# Exploring a nanobody interface with an Arsenophonus metallopeptidase domain protein

The target is an M10 family metallopeptidase C-terminal domain-containing protein from an unclassified Arsenophonus, and the sequence may represent just one domain. Its site combines strand residues, including I72, D74, W79, R81, L83 and D97, with loops carrying S22 to P24, R26, M28, S77 and Y99.

Target sequence: MRTGPVERNIFVYLSFEDSKSSAPDRIMDFQTGEDKIDLSCLNKILYDNYSGQHILNFVNDFDRKPGEMKIIYDPVSHWSRLLINTNNDDISDFAIDIYGYVNKFTDFILNQ

Starting nanobody: EVQLVESGGGLVQAGGSLRLSCVASGISISYAWMAWYRQPPGNERDWVATIISDGTRYADSVKGRFTVSRDNAKNTLYLQMNSLEPEDTATYYCWDYEHEIWGQGTLVTVSS

Backbone model:
């Protein structure tokens, strides 16, 4: 049982260069349902770069469309990895390593 | 094409040591999210250890005896196994979480 104040963090990403898949940023101790990952600036960059034709969206499999995202969670190690494809290939070029489970429906901010 | 090839298995006496290798091709392992699994004869695959970027996790049964590491120059993941017990007898596999690819496995037999 938690006895202190609940701390809610918002992890903000301002550029696709902030967490390249070749050197992912790491979020420790993510609190599902409390903490948020704010990708709204990235979503705007993507929107602007593709003349409004592409936005960030979760998919099951990458299909060569910019803005496709996947979140992978391993319950055994308790790690998640967010993967974003920012171009027209099937390879993610943005990634975040997260210690904890991330609920893709509640824990992301995609629009502001 | 992503491929993982394990090697270094063999027969060893209880109390001995082995180092397993998993050579990757088609991906860089520098920040890869990978794991070692093992399959004892007649049983399902069991998790052994995970490495994500520079973080590591171990199954309770191997903590303090097994160490996972990587050599970025050789694009190789290692599993150092010390103080081996007959219960460690299994085929050992490396796994890549992002691409969902298994290696072919390497057999470790620990004799009494």
């Amino acid at each position: 049982m938690r006895t202190g104040p609940v701390e809610r963090n918002i992890f903000v990403y301002l550029s696709f260069e902030d967490s390249k898949s070749s050197a992912p940023d790491r979020i420790m101790d993510f609190q599902t349902g409390e903490d948020k990952i704010d990708l709204s600036c990235l979503n705007k960059i993507l929107y602007d770069n593709y003349s409004g034709q592409h936005i960030l969206n979760f998919v099951n499999d990458f299909d060569r469309k910019p803005g496709e995202m996947k979140i992978i969670y391993d319950p055994v190690s308790h790690w998640s990895r967010l993967l974003i494809n920012t171009n027209n290939d099937d390879i993610s070029d943005f990634a975040i390593d997260i210690y904890g489970y991330v609920n893709k429906f509640t824990d992301f901010i995609l629009n502001q | 094409e992503v491929q993982l090839v394990e090697s270094g298995g063999g027969l060893v006496q209880a109390g001995g040591s082995l180092r397993l290798s998993c050579v990757a091709s088609g991906i860089s392992i520098s920040y890869a999210w990978m794991a070692w699994y093992r399959q004892p004869p007649g049983n399902e695959r069991d998790w052994v250890a995970t490495i994500i970027s520079d973080g590591t996790r171990y199954a309770d049964s191997v903590k303090g005896r097994f160490t996972v590491s990587r050599d970025n120059a050789k694009n190789t993941l290692y599993l150092q196994m010390n103080s081996l017990e007959p219960e460690d007898t299994a085929t050992y596999y490396c796994w890549d979480y992002e691409h969902e690819i298994w290696g072919q496995g390497t057999l470790v037999t620990v004799s009494s």

Numbering runs sequentially along each chain, without an antibody scheme. All structures here are modelled, and every effect is computed from them rather than measured.

## Mutant 1: S53->F

In the binder's CDR2, S53 hydrogen-bonds to target D97. The takeaway for S53->F is that predicted binding deteriorates sharply. No reliable pose emerges, but phenylalanine cannot make that bond and probably crowds a polar spot. The starting design remains the baseline.

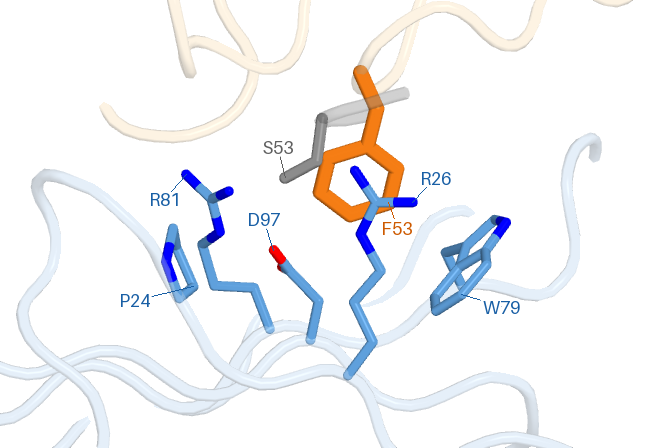
S53->F near target R26, R81 and D97, with the old side chain gray, the new one orange and target residues blue. These views use one predicted model apiece and draw its polar contacts as dashes; the text counts only contacts that most of the models share.

## Mutant 2: G55->R, Y97->L

Binder G55 in CDR2 grazes target R26, while Y97 in CDR3 packs against and hydrogen-bonds to target D74. As a result of these mutations, much predicted affinity is lost. Leucine cannot keep the hydrogen bond, but without a trustworthy pose or single mutants, the cause stays open. Both are dropped.

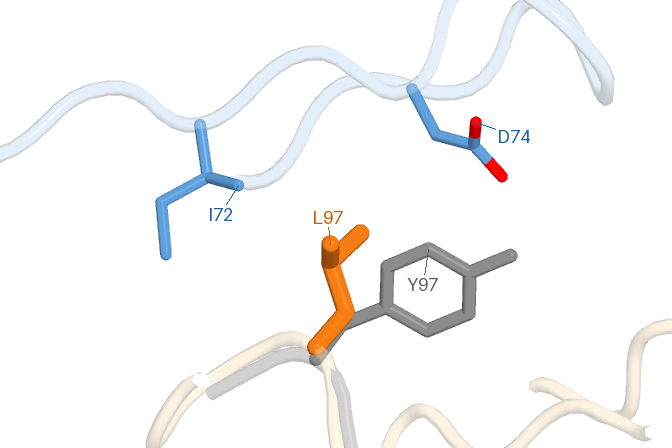
Y97->L beside target I72 and D74.

## Mutant 3: E98->W

Binder E98 in CDR3 forms a salt bridge with target R81 and rests on L83. When E98->W is applied, binding should weaken greatly, so glutamate stays. The docking is uncertain; a bulky indole is plausibly a poor substitute for arginine's polar partner.

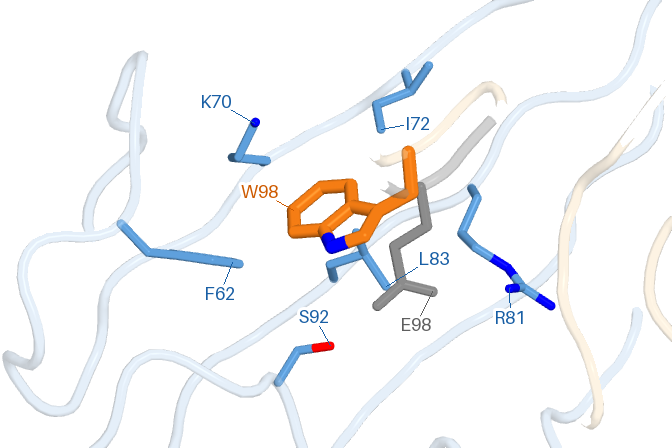
E98->W among target I72, R81 and L83.

## Mutant 4: Y31->T, R57->Y, Y97->N

Binder Y31 in CDR1 covers target S22 to P24, and its backbone bonds to R81. Binder R57 in CDR2 touches target S77 and bonds to Y99, while binder Y97 engages target D74. Predicted binding deteriorates badly, and the baseline stands. With three contacts altered and no dependable pose, I can't single one out.

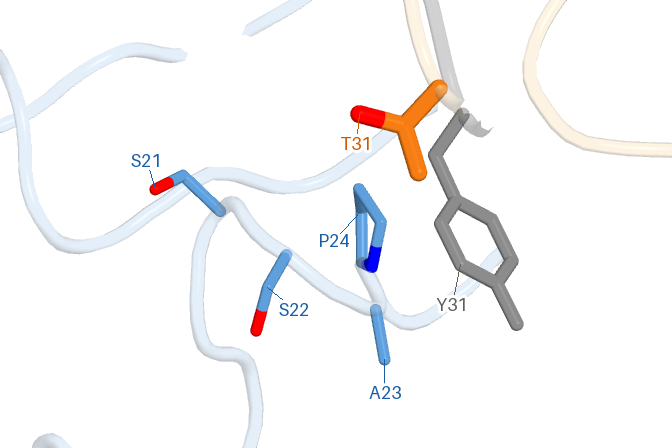
Y31->T against target S22, A23 and P24.

## Mutant 5: I52->Y

Binder I52 in CDR2 packs against target W79 and D97. With tyrosine there, predicted affinity falls, and the mutation is discarded. The model cannot place this binder with confidence, though the ring may be too large for the space.

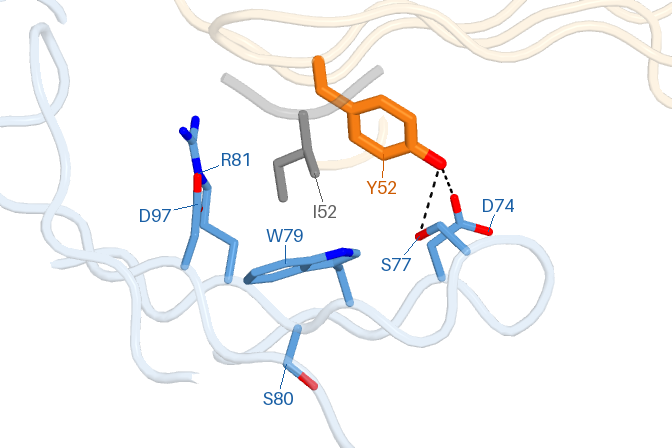
I52->Y near target W79, R81 and D97.

## Mutant 6: I52->L, G55->R, E100->K

Binder I52 lies on target W79 and D97, binder G55 skims target R26, and E100 in CDR3 has no persistent contact. With these mutations applied, binding should strengthen, making this the new baseline.

L52 keeps the same partners, R55 reaches target W79 despite approaching the like-charged R26, and K100 still makes no stable contact. Binder T50 also shifts from target S77 to W79. Better packing around that tryptophan may explain the gain, but the three share the credit.

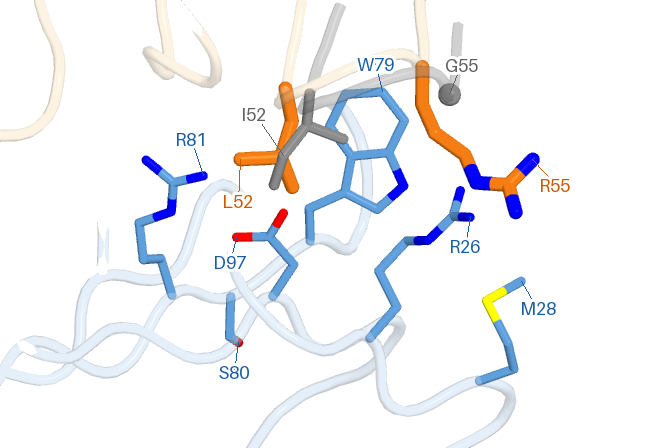
I52->L and G55->R around target R26, W79 and D97.

## Mutant 7: A32->R, L52->I, K100->G

Binder A32 in CDR1 brushes target R81, binder L52 contacts target W79 and D97, and K100 has no regular partner. The takeaway is a steep decline in predicted binding, so none is kept. No credible pose results. A new arginine beside target R81 could be repulsive, but that isn't tested alone.

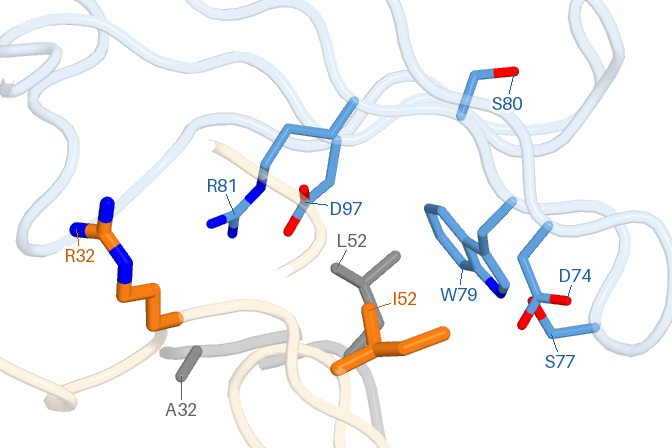
L52->I and A32->R near target W79, R81 and D97.

## Mutant 8: L52->Y, S53->Q, R55->D

In the baseline's CDR2, L52 and R55 both touch target W79, and S53 bonds to target R81 and D97. These mutations cost a great deal of predicted affinity and are set aside. The pose is unresolved, although enlarging 52 and 53 together may overfill the site.

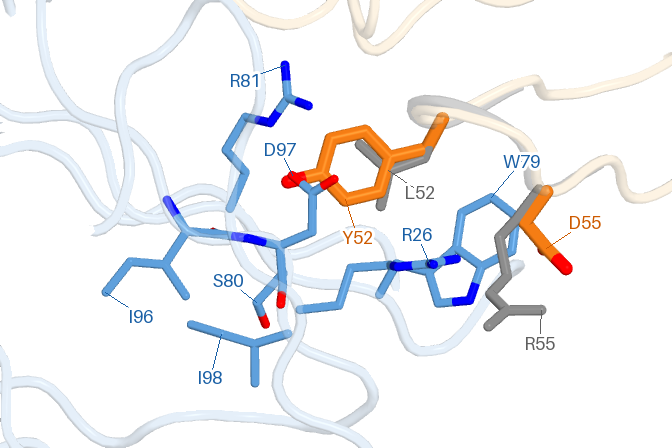
L52->Y and R55->D, overlaid on the earlier design's pose, near target R26, W79 and D97.

## Mutant 9: D54->Q, R55->W, Y97->K

Binder D54 in CDR2 makes a salt bridge with target R26, while binder R55 touches target W79 and binder Y97 bonds to target D74. With all three replaced, binding should weaken markedly, leaving the baseline unchanged.

Yet W55 spreads across target R26, M28, W79, I98 and Y99, and K97 pairs with target D74. Q54 hardly reaches R26, so losing that salt bridge may outweigh the added contacts.

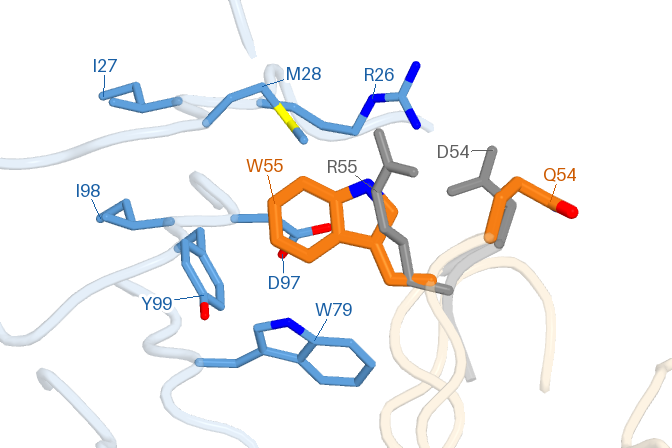
R55->W and D54->Q by target R26, M28, W79 and Y99.

## Mutant 10: W33->F

Binder W33 in CDR1 sits against target I72 to D74 and W79 to R81. Predicted binding improves with W33->F, which joins the baseline.

Phenylalanine keeps all those partners except Y73. Binder T50 trades target W79 for S77 and gains a hydrogen bond to D74, while the binder's L52 gains a backbone hydrogen bond with target Y99. The smaller ring seems to let CDR2 settle more favorably.

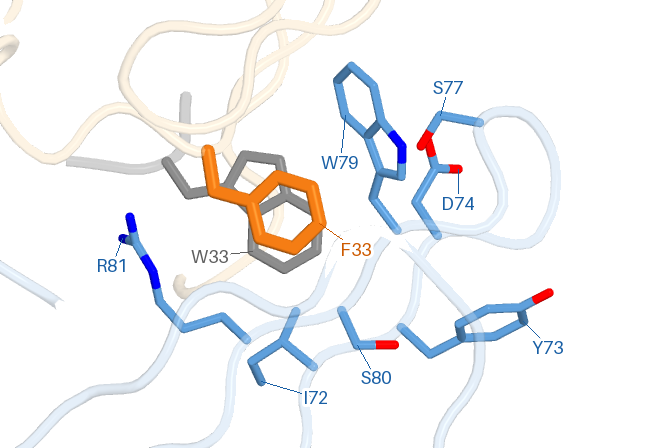
W33->F among target I72, D74, W79 and R81.

## Mutant 11: F33->W, L52->I, R55->G

Binder F33 fills the patch between target I72 and R81, while binder L52 and R55 both touch target W79 and Y99, with R55 also reaching M28. Restoring the original residues sacrifices much predicted affinity, so the baseline holds.

I52 no longer reaches target Y99, glycine gives up the arginine's packing, and binder T50 loses its bond to target D74. These losses probably add up.

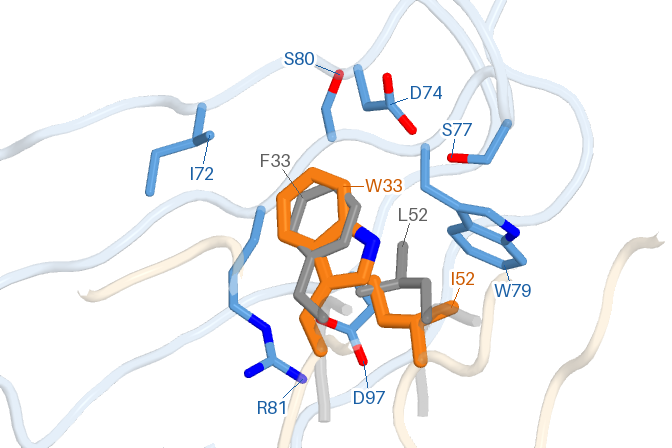
F33->W and L52->I near target D74, W79 and D97.

## Mutant 12: Y97->T, E98->Q

Binder Y97 hydrogen-bonds to target D74, and binder E98 pairs with target R81 while touching L83. Once both mutations are applied, binding should tighten, and they are carried forward.

T97 only packs against target D74, while Q98 hydrogen-bonds to R81 and keeps L83. Framework W47 additionally reaches target S77. Neither the tyrosine's bond nor the salt bridge appears essential, but the contacts don't clearly explain the gain.

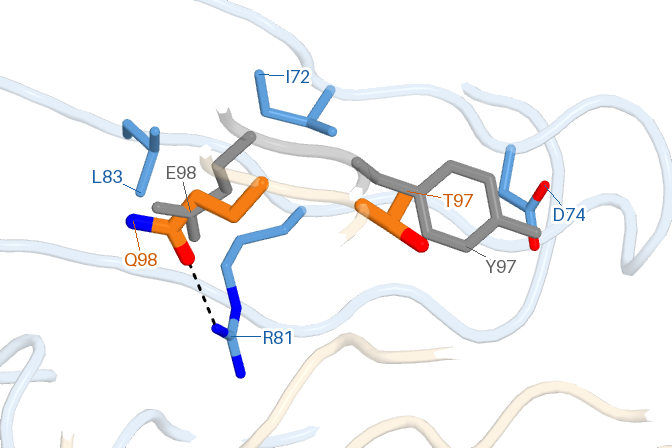
E98->Q and Y97->T facing target I72, D74, R81 and L83.

## Mutant 13: L52->I, T56->I, T97->A

Binder L52 contacts target W79, D97 and Y99, T56 in CDR2 grazes target W79, and binder T97 rests on target D74. Here the takeaway is that predicted binding suffers heavily, and all three are dropped.

I52 loses target Y99, as does binder R55, which now lies near the positive target R26. I56 has no lasting contact, and A97 leaves target D74. Thinner packing in both loops is a likely cause.

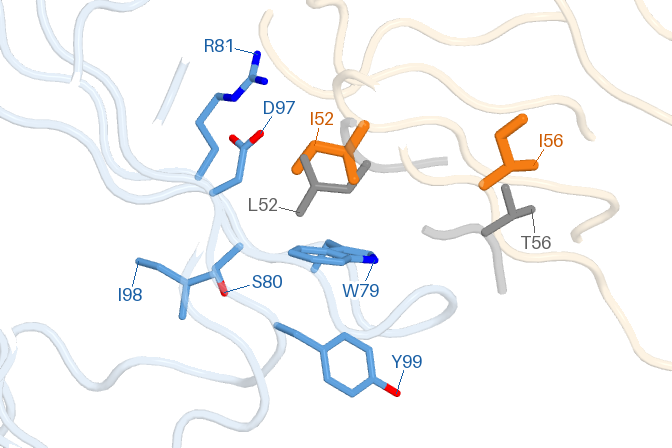
L52->I and T56->I near target W79, D97 and Y99.

## Mutant 14: Y31->L, L52->W

Binder Y31 covers the target's S22 to P24 loop, and binder L52 nestles against target W79, D97 and Y99. Following these mutations, predicted affinity drops steeply, and neither is retained. There is no convincing pose, though another aromatic at 52 is consistent with crowding.

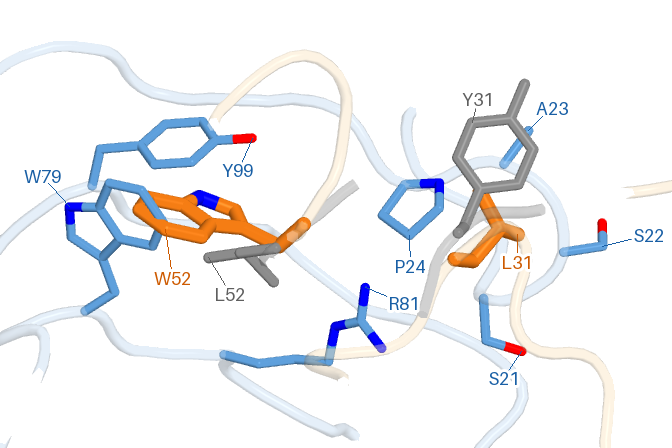
Y31->L and L52->W, overlaid on the earlier design's pose, near target S22, P24, W79 and Y99.

## Mutant 15: F33->W, S53->N, R55->Y

Binder F33 packs on the strands around target W79, S53 bonds to target R81 and D97, and R55 spans target M28, W79 and Y99. With these substitutions, binding should be far weaker, so the baseline stays.

W33 keeps the same partners, but N53 makes neither hydrogen bond, and Y55 exchanges target M28 and Y99 for R26. Binder T50 again loses its bond to target D74. The missing polar contacts probably contribute.

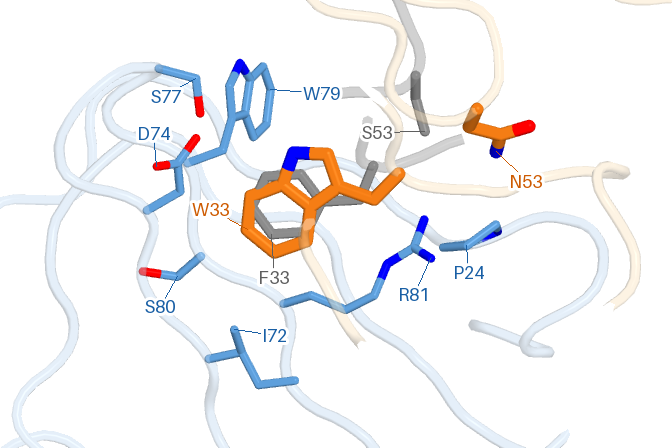
F33->W and S53->N near target P24, D74, W79 and R81.

## Mutant 16: F33->W, L52->I, R57->K

Binder F33 and L52 both contact target W79, with L52 also reaching Y99. Binder R57 touches target W79 and bonds to the S77 backbone. Predicted binding deteriorates, and these mutations are not adopted.

Lysine reproduces the arginine's contacts. However, I52 lacks target Y99 and the bond from binder T50 to target D74 disappears, which suggests that 33 and 52 are the more likely causes.

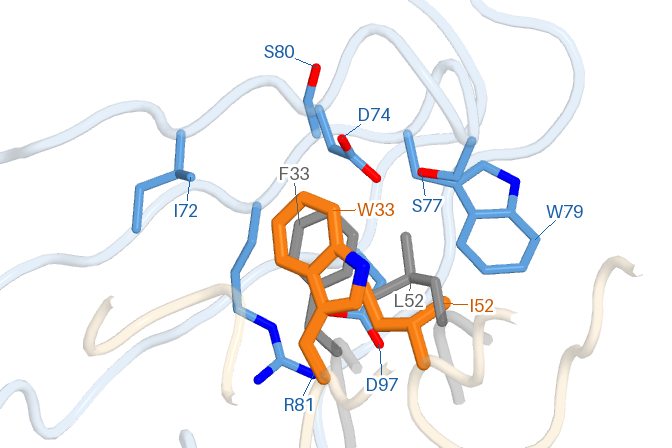
F33->W and L52->I beside target D74, W79, R81 and D97.

## What the target wants

The best design is mutant 12, carrying W33->F, I52->L, G55->R, Y97->T, E98->Q and E100->K. It is predicted to bind far better than the start, with a confidently modelled interface.

Final nanobody: EVQLVESGGGLVQAGGSLRLSCVASGISISYAFMAWYRQPPGNERDWVATILSDRTRYADSVKGRFTVSRDNAKNTLYLQMNSLEPEDTATYYCWDTQHKIWGQGTLVTVSS

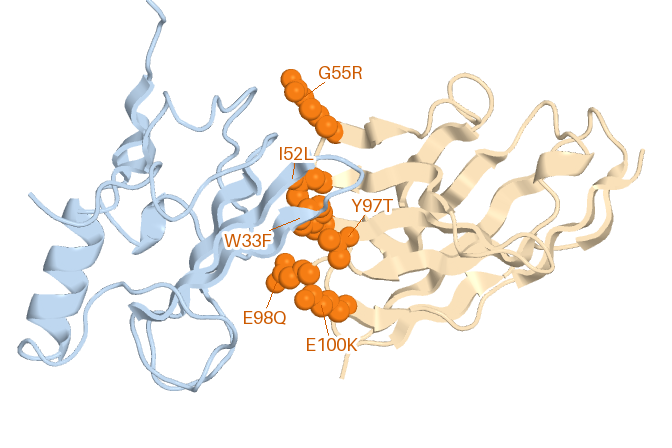
The final complex, with the target pale blue, the binder pale orange and side chains differing from the start as orange spheres.

The predictions favor phenylalanine over tryptophan at binder 33, on the strands bearing target I72 and W79, with Y31 covering the neighboring loop. In CDR2, they favor leucine at 52 against target W79, a small hydrogen-bonding serine at 53 for target R81 and D97, and an acid at 54 for target R26. Arginines at 55 and 57 add packing around target W79, while T50 bonds to target D74. In CDR3, neutral polar T97 and Q98 suit target D74 and R81. Several of these preferences rest on combined mutations, and K100 has no demonstrated role.

The predictions argue against aromatics at binder 52, larger residues at 53 and tryptophan at 98, and against assuming that extra contacts will repay a lost polar interaction.